# Side-chain recognition between a minibinder and antibiotic biosynthesis monooxygenase

The binder covered a surface of antibiotic biosynthesis monooxygenase where helices bearing acidic and basic side chains adjoin a largely nonpolar loop and a strand with exposed backbone groups.

Target sequence: MVLEVALIDVTPGHEDDFAAAYAQARPILAGSEGCRSVRMTRGVESPTRFVLLVEWDSVEAHDVNFRQTERFGRWRGLIGPHFAGPPLVEHFVDVPA

The starting design was a helical minibinder of 84 residues: MNRYERELEQLDRELDDLERELAHYRPEMLPRLLGVAYQIENSLFFIRVKQPGDAAIIATVERHERRLGRSQAQLNRFIEEAAQ

Folding the sequences together gives this model.
């Protein structure tokens, strides 16, 4: 299991439109095989900054079952107009406590 | 040179690097190289949506997208090999 972290800067003034677009797009992402959870967060200090958090079975599941599929095109078509820059996307694993 | 032209020149170098790493591919590189491909893809999409009416920029975006597509096909083959 890996955590996808996507940092998304949104054009100032588009925050509510972005959130509405995400609400429409979320089922497209969440329905992907190997997707365990989806959470979108909004910055407190920087309200135009959002962080998308997605649990995937693996990096390969994110790639094969979402990014390489028409689902990704639909997702990006809905939320992409509101980007102020390209999202930064990385994957993380738990650090055991 | 405008912002997007500079970004496309940087993406050209990133594609060169990706192509070179794939030529010396080792299985442990797979997650990182997928991440590199994601960043290039995200940047090309961003430029496309911000500069839809600039024919020269879109032509360069499309050329970079074709290069990226070939690298993605190589990555897909390596994913399939890892699954065997």
């Amino acid at each position: 299991m890996v955590l996808e972290v996507a940092l998304i800067d949104v054009t100032p003034g588009h925050e509510d439109d972005f959130a509405a677009a995400y609400a429409q797009a979320r089922p497209i992402l969440a329905g992907s095989e190997g997707c365990r959870s989806v959470r979108m967060t909004r910055g407190v200090e920087s309200p135009t900054r959002f962080v998308l958090l997605v649990e995937w079975d693996s990096v390969e599941a994110h790639d094969v079952n979402f990014r390489q599929t028409e689902r990704f095109g639909r997702w990006r078509g809905l939320i992409g107009p509101h980007f102020a820059g390209p999202p930064l996307v990385e994957h993380f694993v738990d650090v055991p406590a | 040179m405008n912002r997007y032209e500079r970004e496309l020149e940087q993406l050209d170098r990133e594609l060169d690097d990706l192509e070179r790493e794939l030529a010396h591919y080792r299985p442990e590189m797979l997650p990182r190289l997928l991440g590199v491909a994601y960043q290039i893809e995200n940047s090309l999409f961003f430029i496309r949506v911000k500069q839809p009416g600039d024919a020269a920029i879109i032509a360069t975006v499309e050329r970079h997208e074709r290069r990226l597509g070939r690298s993605q096909a190589q990555l897909n083959r390596f994913i399939e090999e890892a699954a065997q």

The binder's second helix made most of the contacts, with support from its third. Each round tested one binder mutation against the current lead, the best design up to that point. Every structure and effect described here came from computational prediction, not measurement.

## Round 1: Tyr38Arg

Arginine replaced Tyr38 in the second helix, whose ring lay against the target's His62, Asp63, Arg67 and His91 and which hydrogen-bonded to Asp63. The variant ranked far better and became the current lead. Arg38 formed a salt bridge with Asp63 and rested on Arg67, although binder residues Leu34, Asn42 and Ile79 lost some packing. A flexible polar side chain probably suited this charged patch better than a bulky ring.

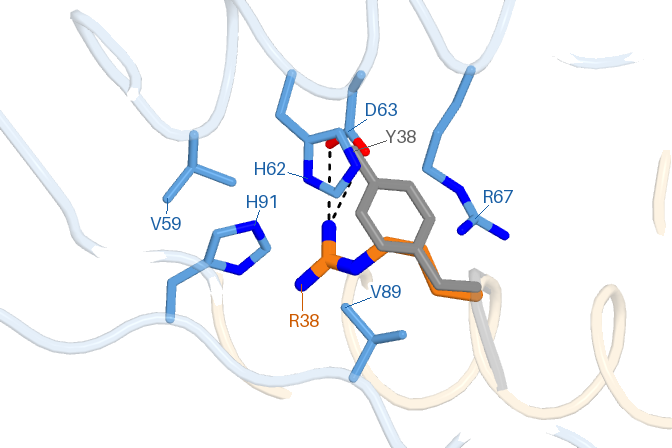
Tyr38Arg beside target Asp63, Arg67 and His91, with the old side chain gray, the new one orange and target residues blue. Dashes in these pictures mark polar contacts in a single prediction; only those that persist from model to model count as bonds in the text.

## Round 2: Gln39Phe

Neighboring Gln39, which hydrogen-bonded to the target backbone at Pro87 and Val89, was changed to phenylalanine. The mutation was predicted to impair binding severely. Phe39 found no lasting contact, presumably because its ring could not replace the amide's hydrogen bonds. Packing regained by binder Asn42 and Ile79 did not compensate.

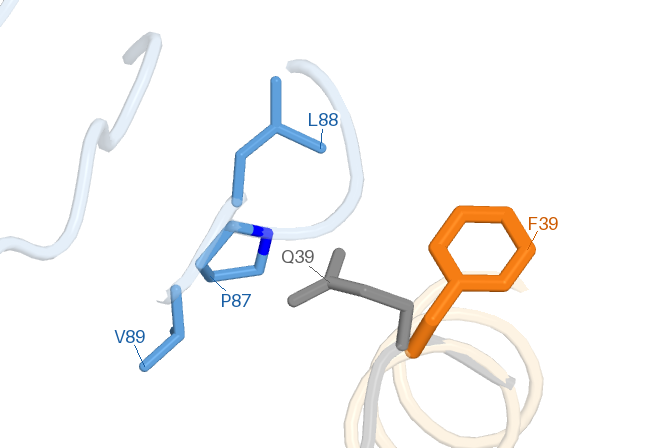
Gln39Phe with target Pro87, Leu88 and Val89.

## Round 3: Phe45Asn

Farther along the second helix, Phe45 rested on the target's Arg76 and Gly80. With asparagine in its place, the design underperformed in silico. Asn45 touched and hydrogen-bonded to Arg76 but no longer reached Gly80. Glycine leaves a shallow hollow on a helix, which a broad ring probably covered better.

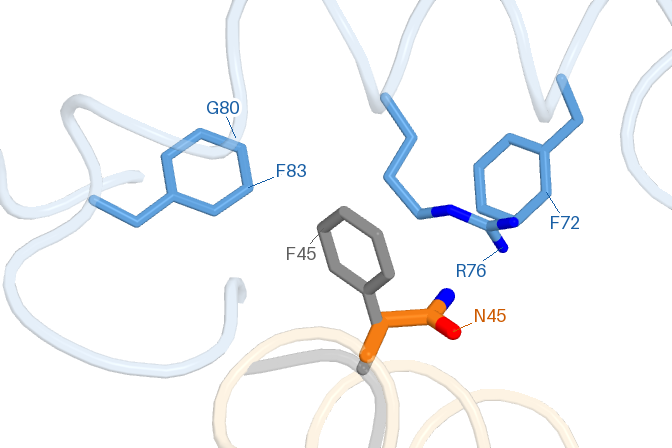
Phe45Asn near target Arg76, Gly80 and Phe83.

## Round 4: Arg38Glu

Glutamate reversed the charge of Arg38, the binder's salt-bridge partner for target Asp63. This variant ranked worse. Glu38 paired with the target's Arg67 instead and touched Val89, but also approached its Glu4. Repulsion there and loss of the Asp63 contact may have outweighed the new pairing.

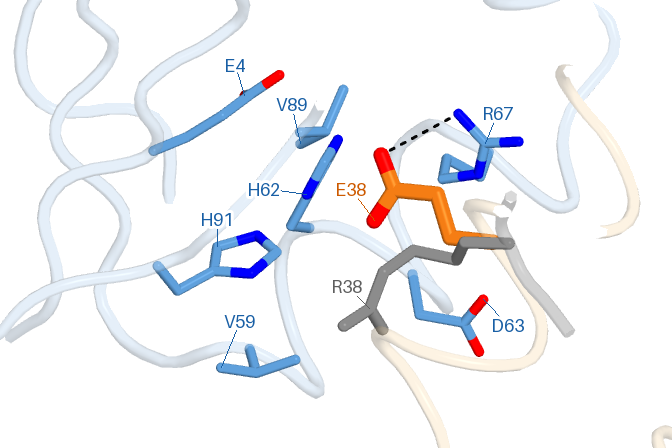
Arg38Glu among target Glu4, Asp63, Arg67 and Val89.

## Round 5: Arg3Phe

In the first helix, Arg3 only grazed the target's Ala84. Its mutation to phenylalanine was predicted to be strongly deleterious, and the binder could no longer be placed reliably. So marginal a contact did not explain an effect of this size.

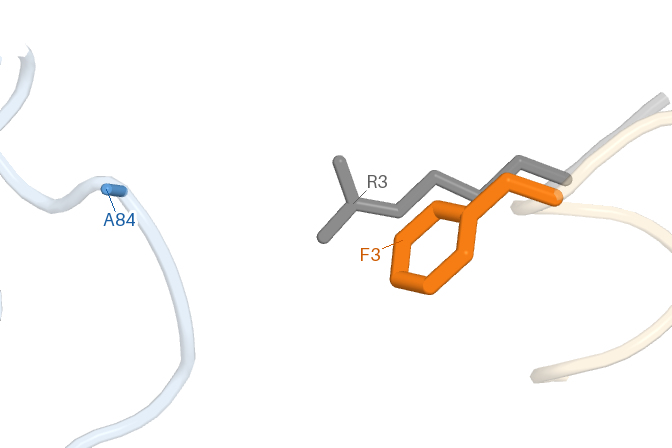
Arg3Phe overlaid on the lead's pose, near target Ala84.

## Round 6: Lys50Ile

Lys50 of the second helix, hydrogen-bonded to the backbone of target Pro81 and Phe83, became isoleucine. The variant ranked far worse, and its binding geometry was uncertain. Lysine's amino group can donate hydrogen bonds to carbonyls exposed at the end of a helix, so the shorter hydrocarbon probably removed an anchor.

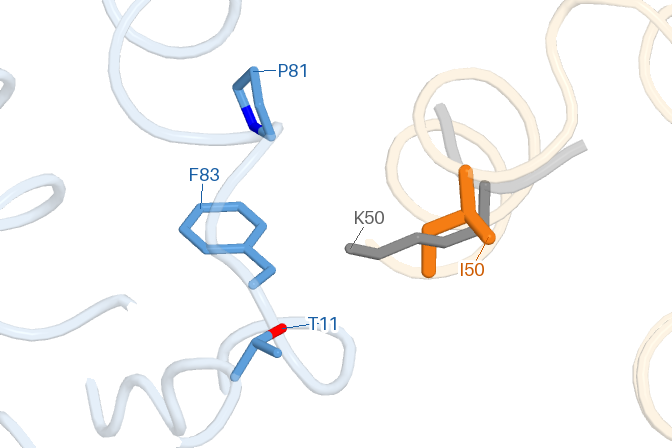
Lys50Ile superimposed on the lead's pose, with target Pro81 and Phe83.

## Round 7: Asn42His

Histidine was substituted for Asn42, which linked the second helix to target Arg67 and the Pro87 backbone through hydrogen bonds. The change was expected to reduce affinity sharply. No dependable arrangement of the complex emerged, possibly because the ring was too large to reproduce the amide's geometry.

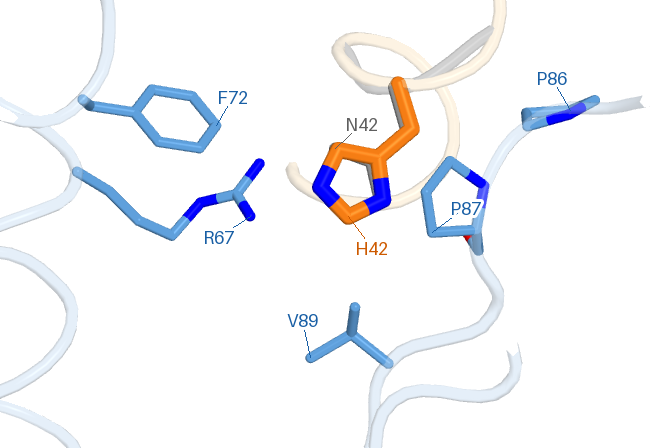
Asn42His laid onto the lead's pose, beside target Arg67 and Pro87.

## Round 8: Gln39Met

Binder Gln39, with its bonds to the target backbone at Pro87 and Val89, was next exchanged for methionine. The design underperformed in silico by a wide margin. Met39 held no persistent contact, although binder Ile79 regained packing against target Glu60. Since methionine resembles glutamine in size and flexibility, lost hydrogen bonding was the likely cause, as with phenylalanine.

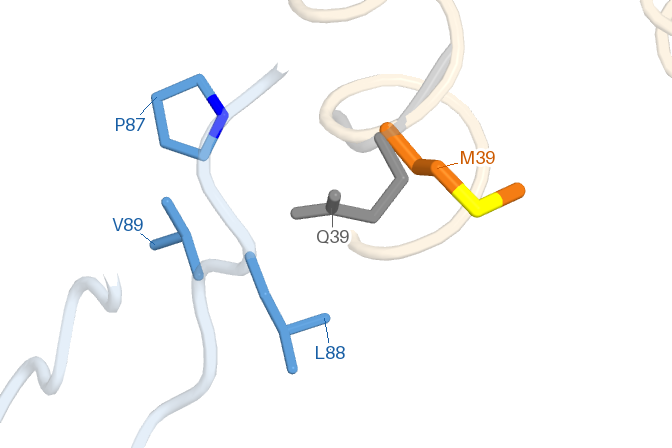
Gln39Met alongside target Pro87, Leu88 and Val89.

## Round 9: Ile79Arg

On the third helix, Ile79 scarcely reached the target's Glu60. An arginine at this position outperformed it in silico and joined Arg38 in the current lead. Arg79 lay against target Glu60 and Asp63 and formed a salt bridge with the latter. Its length and positive charge appeared to complement this acidic helix face.

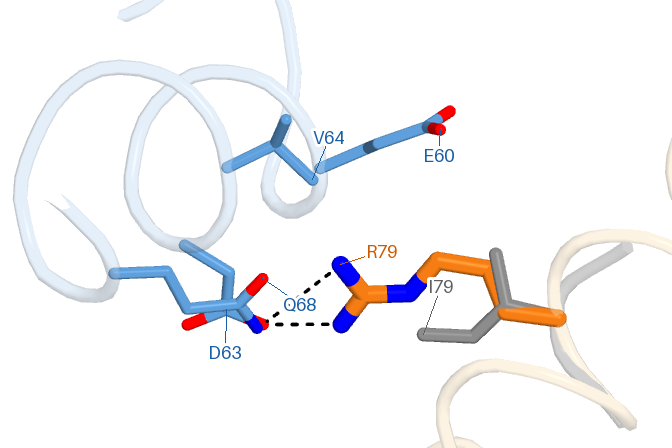
Ile79Arg facing target Glu60, Asp63 and Val64.

## Round 10: Glu41Asp

Glu41 of the second helix, salt-bridged to target Arg67, was shortened to aspartate. The mutation was predicted to improve binding and was carried forward with Arg38 and Arg79. Asp41 kept the bridge to Arg67 and also engaged target Arg76, suggesting that the shorter side chain positioned its charge better between them.

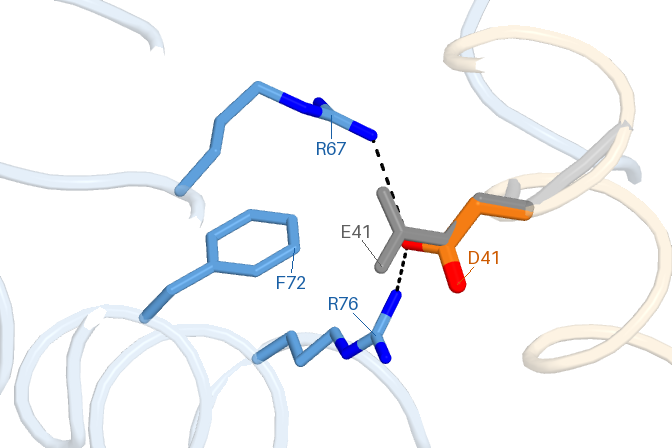
Glu41Asp with target Arg67, Phe72 and Arg76.

## Round 11: Arg38Asn

Asparagine replaced binder Arg38, which now touched target Arg67 and His91 while pairing with Asp63. The ranking was essentially unchanged, and the lead kept arginine. Asn38 hydrogen-bonded to Asp63 and Arg67. The salt bridge thus seemed dispensable, and the earlier gain over tyrosine may have come from shedding the ring while keeping a polar contact with Asp63.

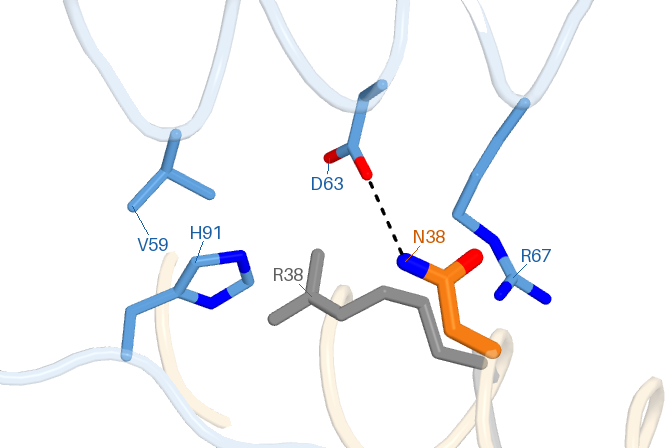
Arg38Asn near target Asp63, Arg67 and His91.

## Round 12: Asn42Asp

Binder Asn42, bonded to target Arg67 and the Pro87 backbone, became the similarly shaped aspartate. This was predicted to be neutral and was not retained. Asp42 formed a salt bridge with Arg67 but gave up the backbone bond. Binder Gln39 and Phe45 lost contacts with target Val89 and Phe83, respectively, and binder Arg38 came near the like charge of Arg67. Gains and losses plausibly canceled.

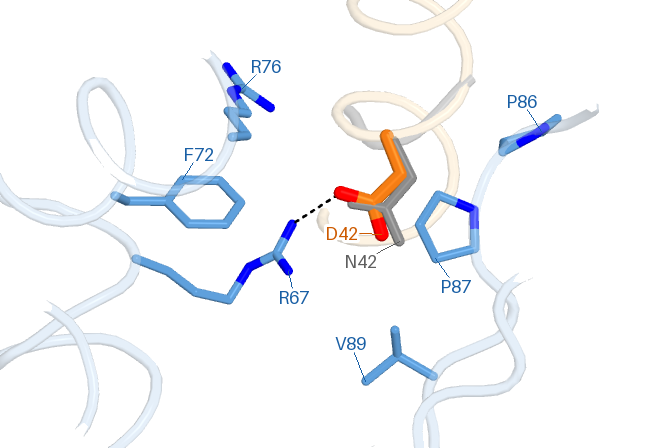
Asn42Asp beside target Arg67, Arg76 and Pro87.

## Round 13: Phe45Arg

Arginine took the place of binder Phe45, which by now covered target Arg76, Gly80 and Phe83. The mutation was expected to reduce affinity. Arg45 lay against target Phe72 and Arg76, and binder Asp41 lost its bridge to Arg76, although binder Asn42 gained contacts. Together with the asparagine variant, this suggested a preference for a broad nonpolar face at position 45.

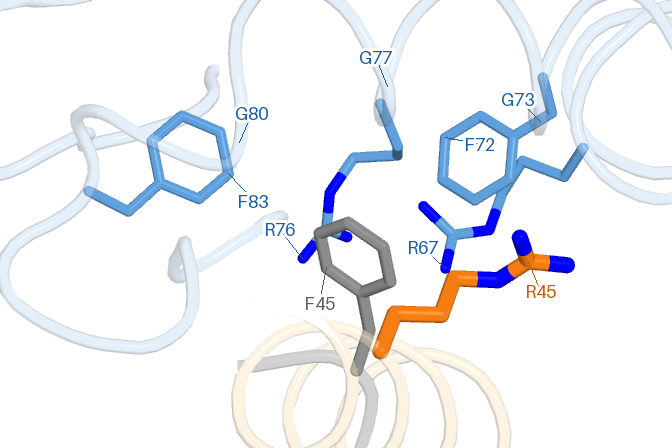
Phe45Arg among target Phe72, Arg76, Gly80 and Phe83.

## Round 14: Phe46Ser

Phe46 of the second helix spread across the target loop from Phe83 to Pro86. When it was reduced to serine, the variant ranked far worse and could not be positioned with confidence. The loop's alanine, glycine and proline offer a low, nonpolar platform that a small polar residue probably left uncovered.

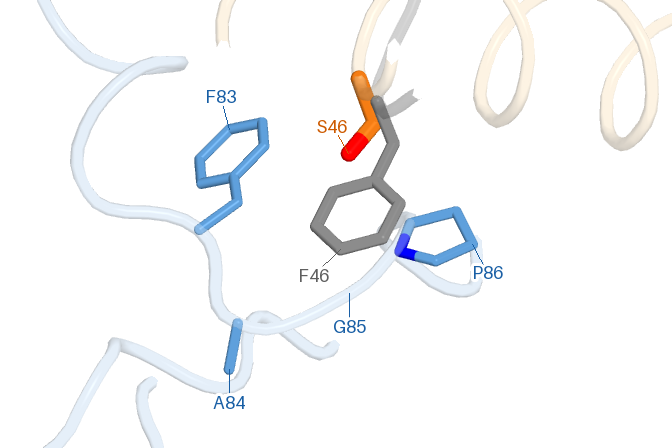
Phe46Ser overlaid on the lead's pose, with target Phe83 through Pro86.

## Round 15: Gln72Leu

Leucine was introduced for Gln72, a third-helix residue that merely brushed target Gln68. The variant ranked about level with the current lead, which stayed as it was. Leu72 made no sustained contact, consistent with a peripheral position.

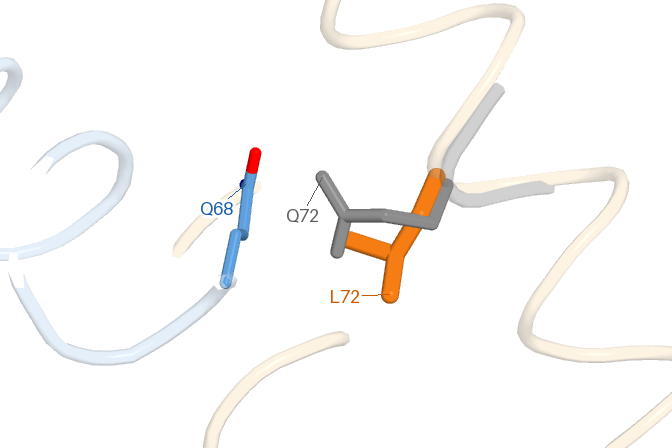
Gln72Leu near target Gln68.

## Round 16: Phe46Thr

Binder Phe46, lying over target Phe83, Ala84, Gly85 and Pro86, was changed to threonine. Binding was predicted to be greatly impaired. Thr46 reached only Gly85 and Pro86. Elsewhere, binder Arg38 lost packing against target Asp63, while binder Lys50 gained a hydrogen bond to target Thr11. Like serine, threonine seemed too small to span the loop.

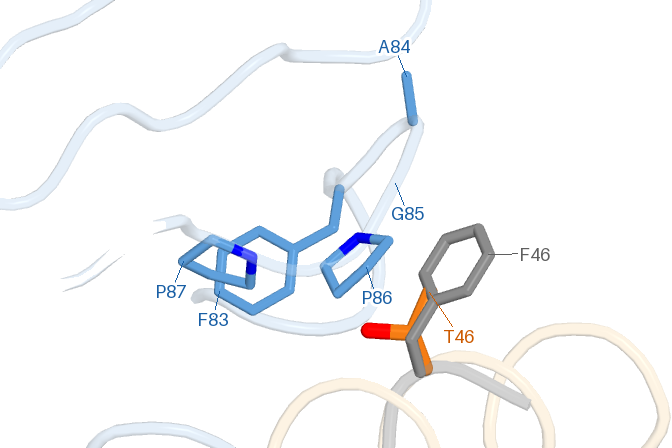
Phe46Thr beside target Phe83 through Pro87.

## Round 17: Asn42Leu

Leucine replaced binder Asn42, the hydrogen-bond partner of target Arg67 and Pro87. The variant underperformed heavily in silico. Leu42 touched target Pro87 and Val89 without those bonds, and binder Arg38 and Phe45 each lost contacts. Taken with histidine and aspartate, the result implied that this site needed a side chain both small and polar.

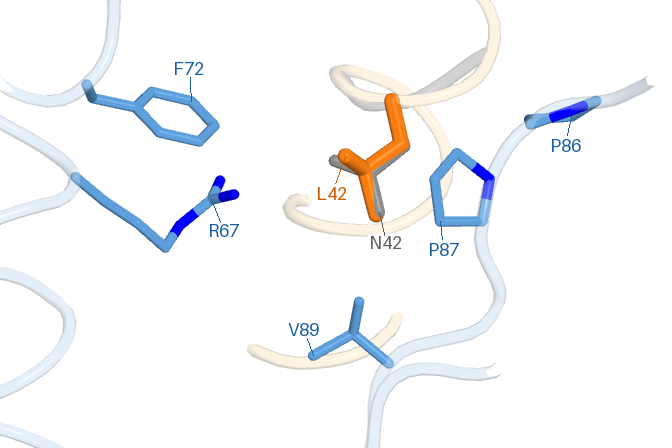
Asn42Leu with target Arg67, Pro87 and Val89.

## Round 18: Ser43Glu

Ser43 of the second helix, resting against target Pro86, was mutated to glutamate. The predicted effect was neutral, so serine stayed. Glu43 preserved the proline contact, though binder Gln39 lost its bond to the target's Val89 backbone. The position apparently had room for a longer, charged side chain.

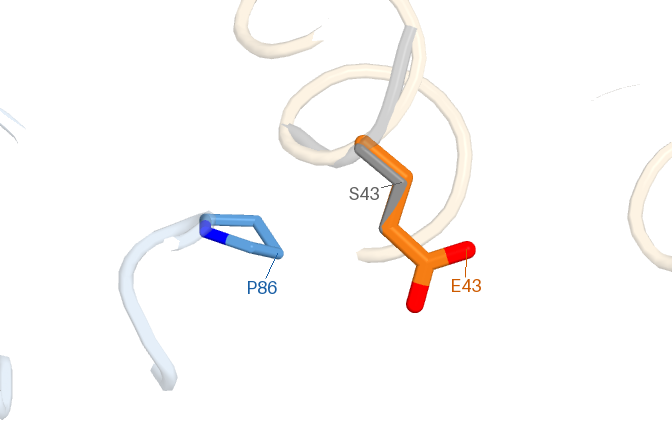
Ser43Glu next to target Pro86.

## What the target favored

The best design combined Tyr38Arg, Glu41Asp and Ile79Arg. It ranked far better than the starting design, and its interface was predicted with confidence.

Final sequence: MNRYERELEQLDRELDDLERELAHYRPEMLPRLLGVARQIDNSLFFIRVKQPGDAAIIATVERHERRLGRSQAQLNRFREEAAQ

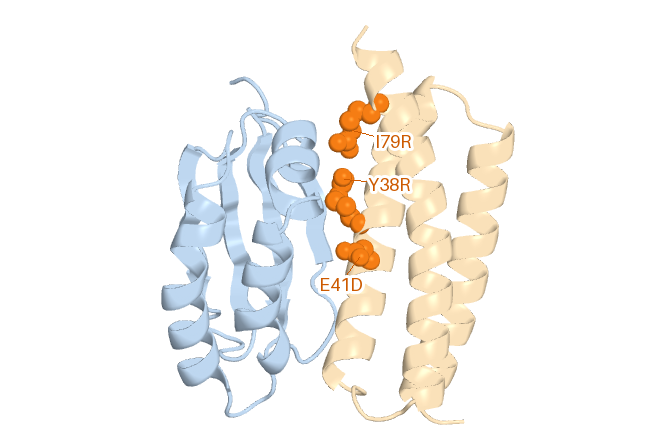
The whole final complex, with the target pale blue, the binder pale orange and side chains that differ from the start as orange spheres.

Along the target's loop and strand, the predictions favored nonpolar coverage combined with hydrogen bonds to the backbone. The binder's Phe46 spanned the loop and its Phe45 covered the adjoining helix, while Gln39, Asn42 and Lys50 supplied the backbone bonds. Aspartate served about equally at binder position 42, and positions 43 and 72 tolerated the one substitution tried at each.

Across the target's helices, the predictions favored polar complementarity: arginine at binder position 79 against target Glu60 and Asp63, a short acid at 41 between target Arg67 and Arg76, and arginine or asparagine at 38. They argued against tyrosine or glutamate at 38, hydrophobic replacements at 39, 42 or 50, histidine at 42, polar substitutes for the rings at 45 and 46, and, for reasons the contacts did not reveal, phenylalanine at 3.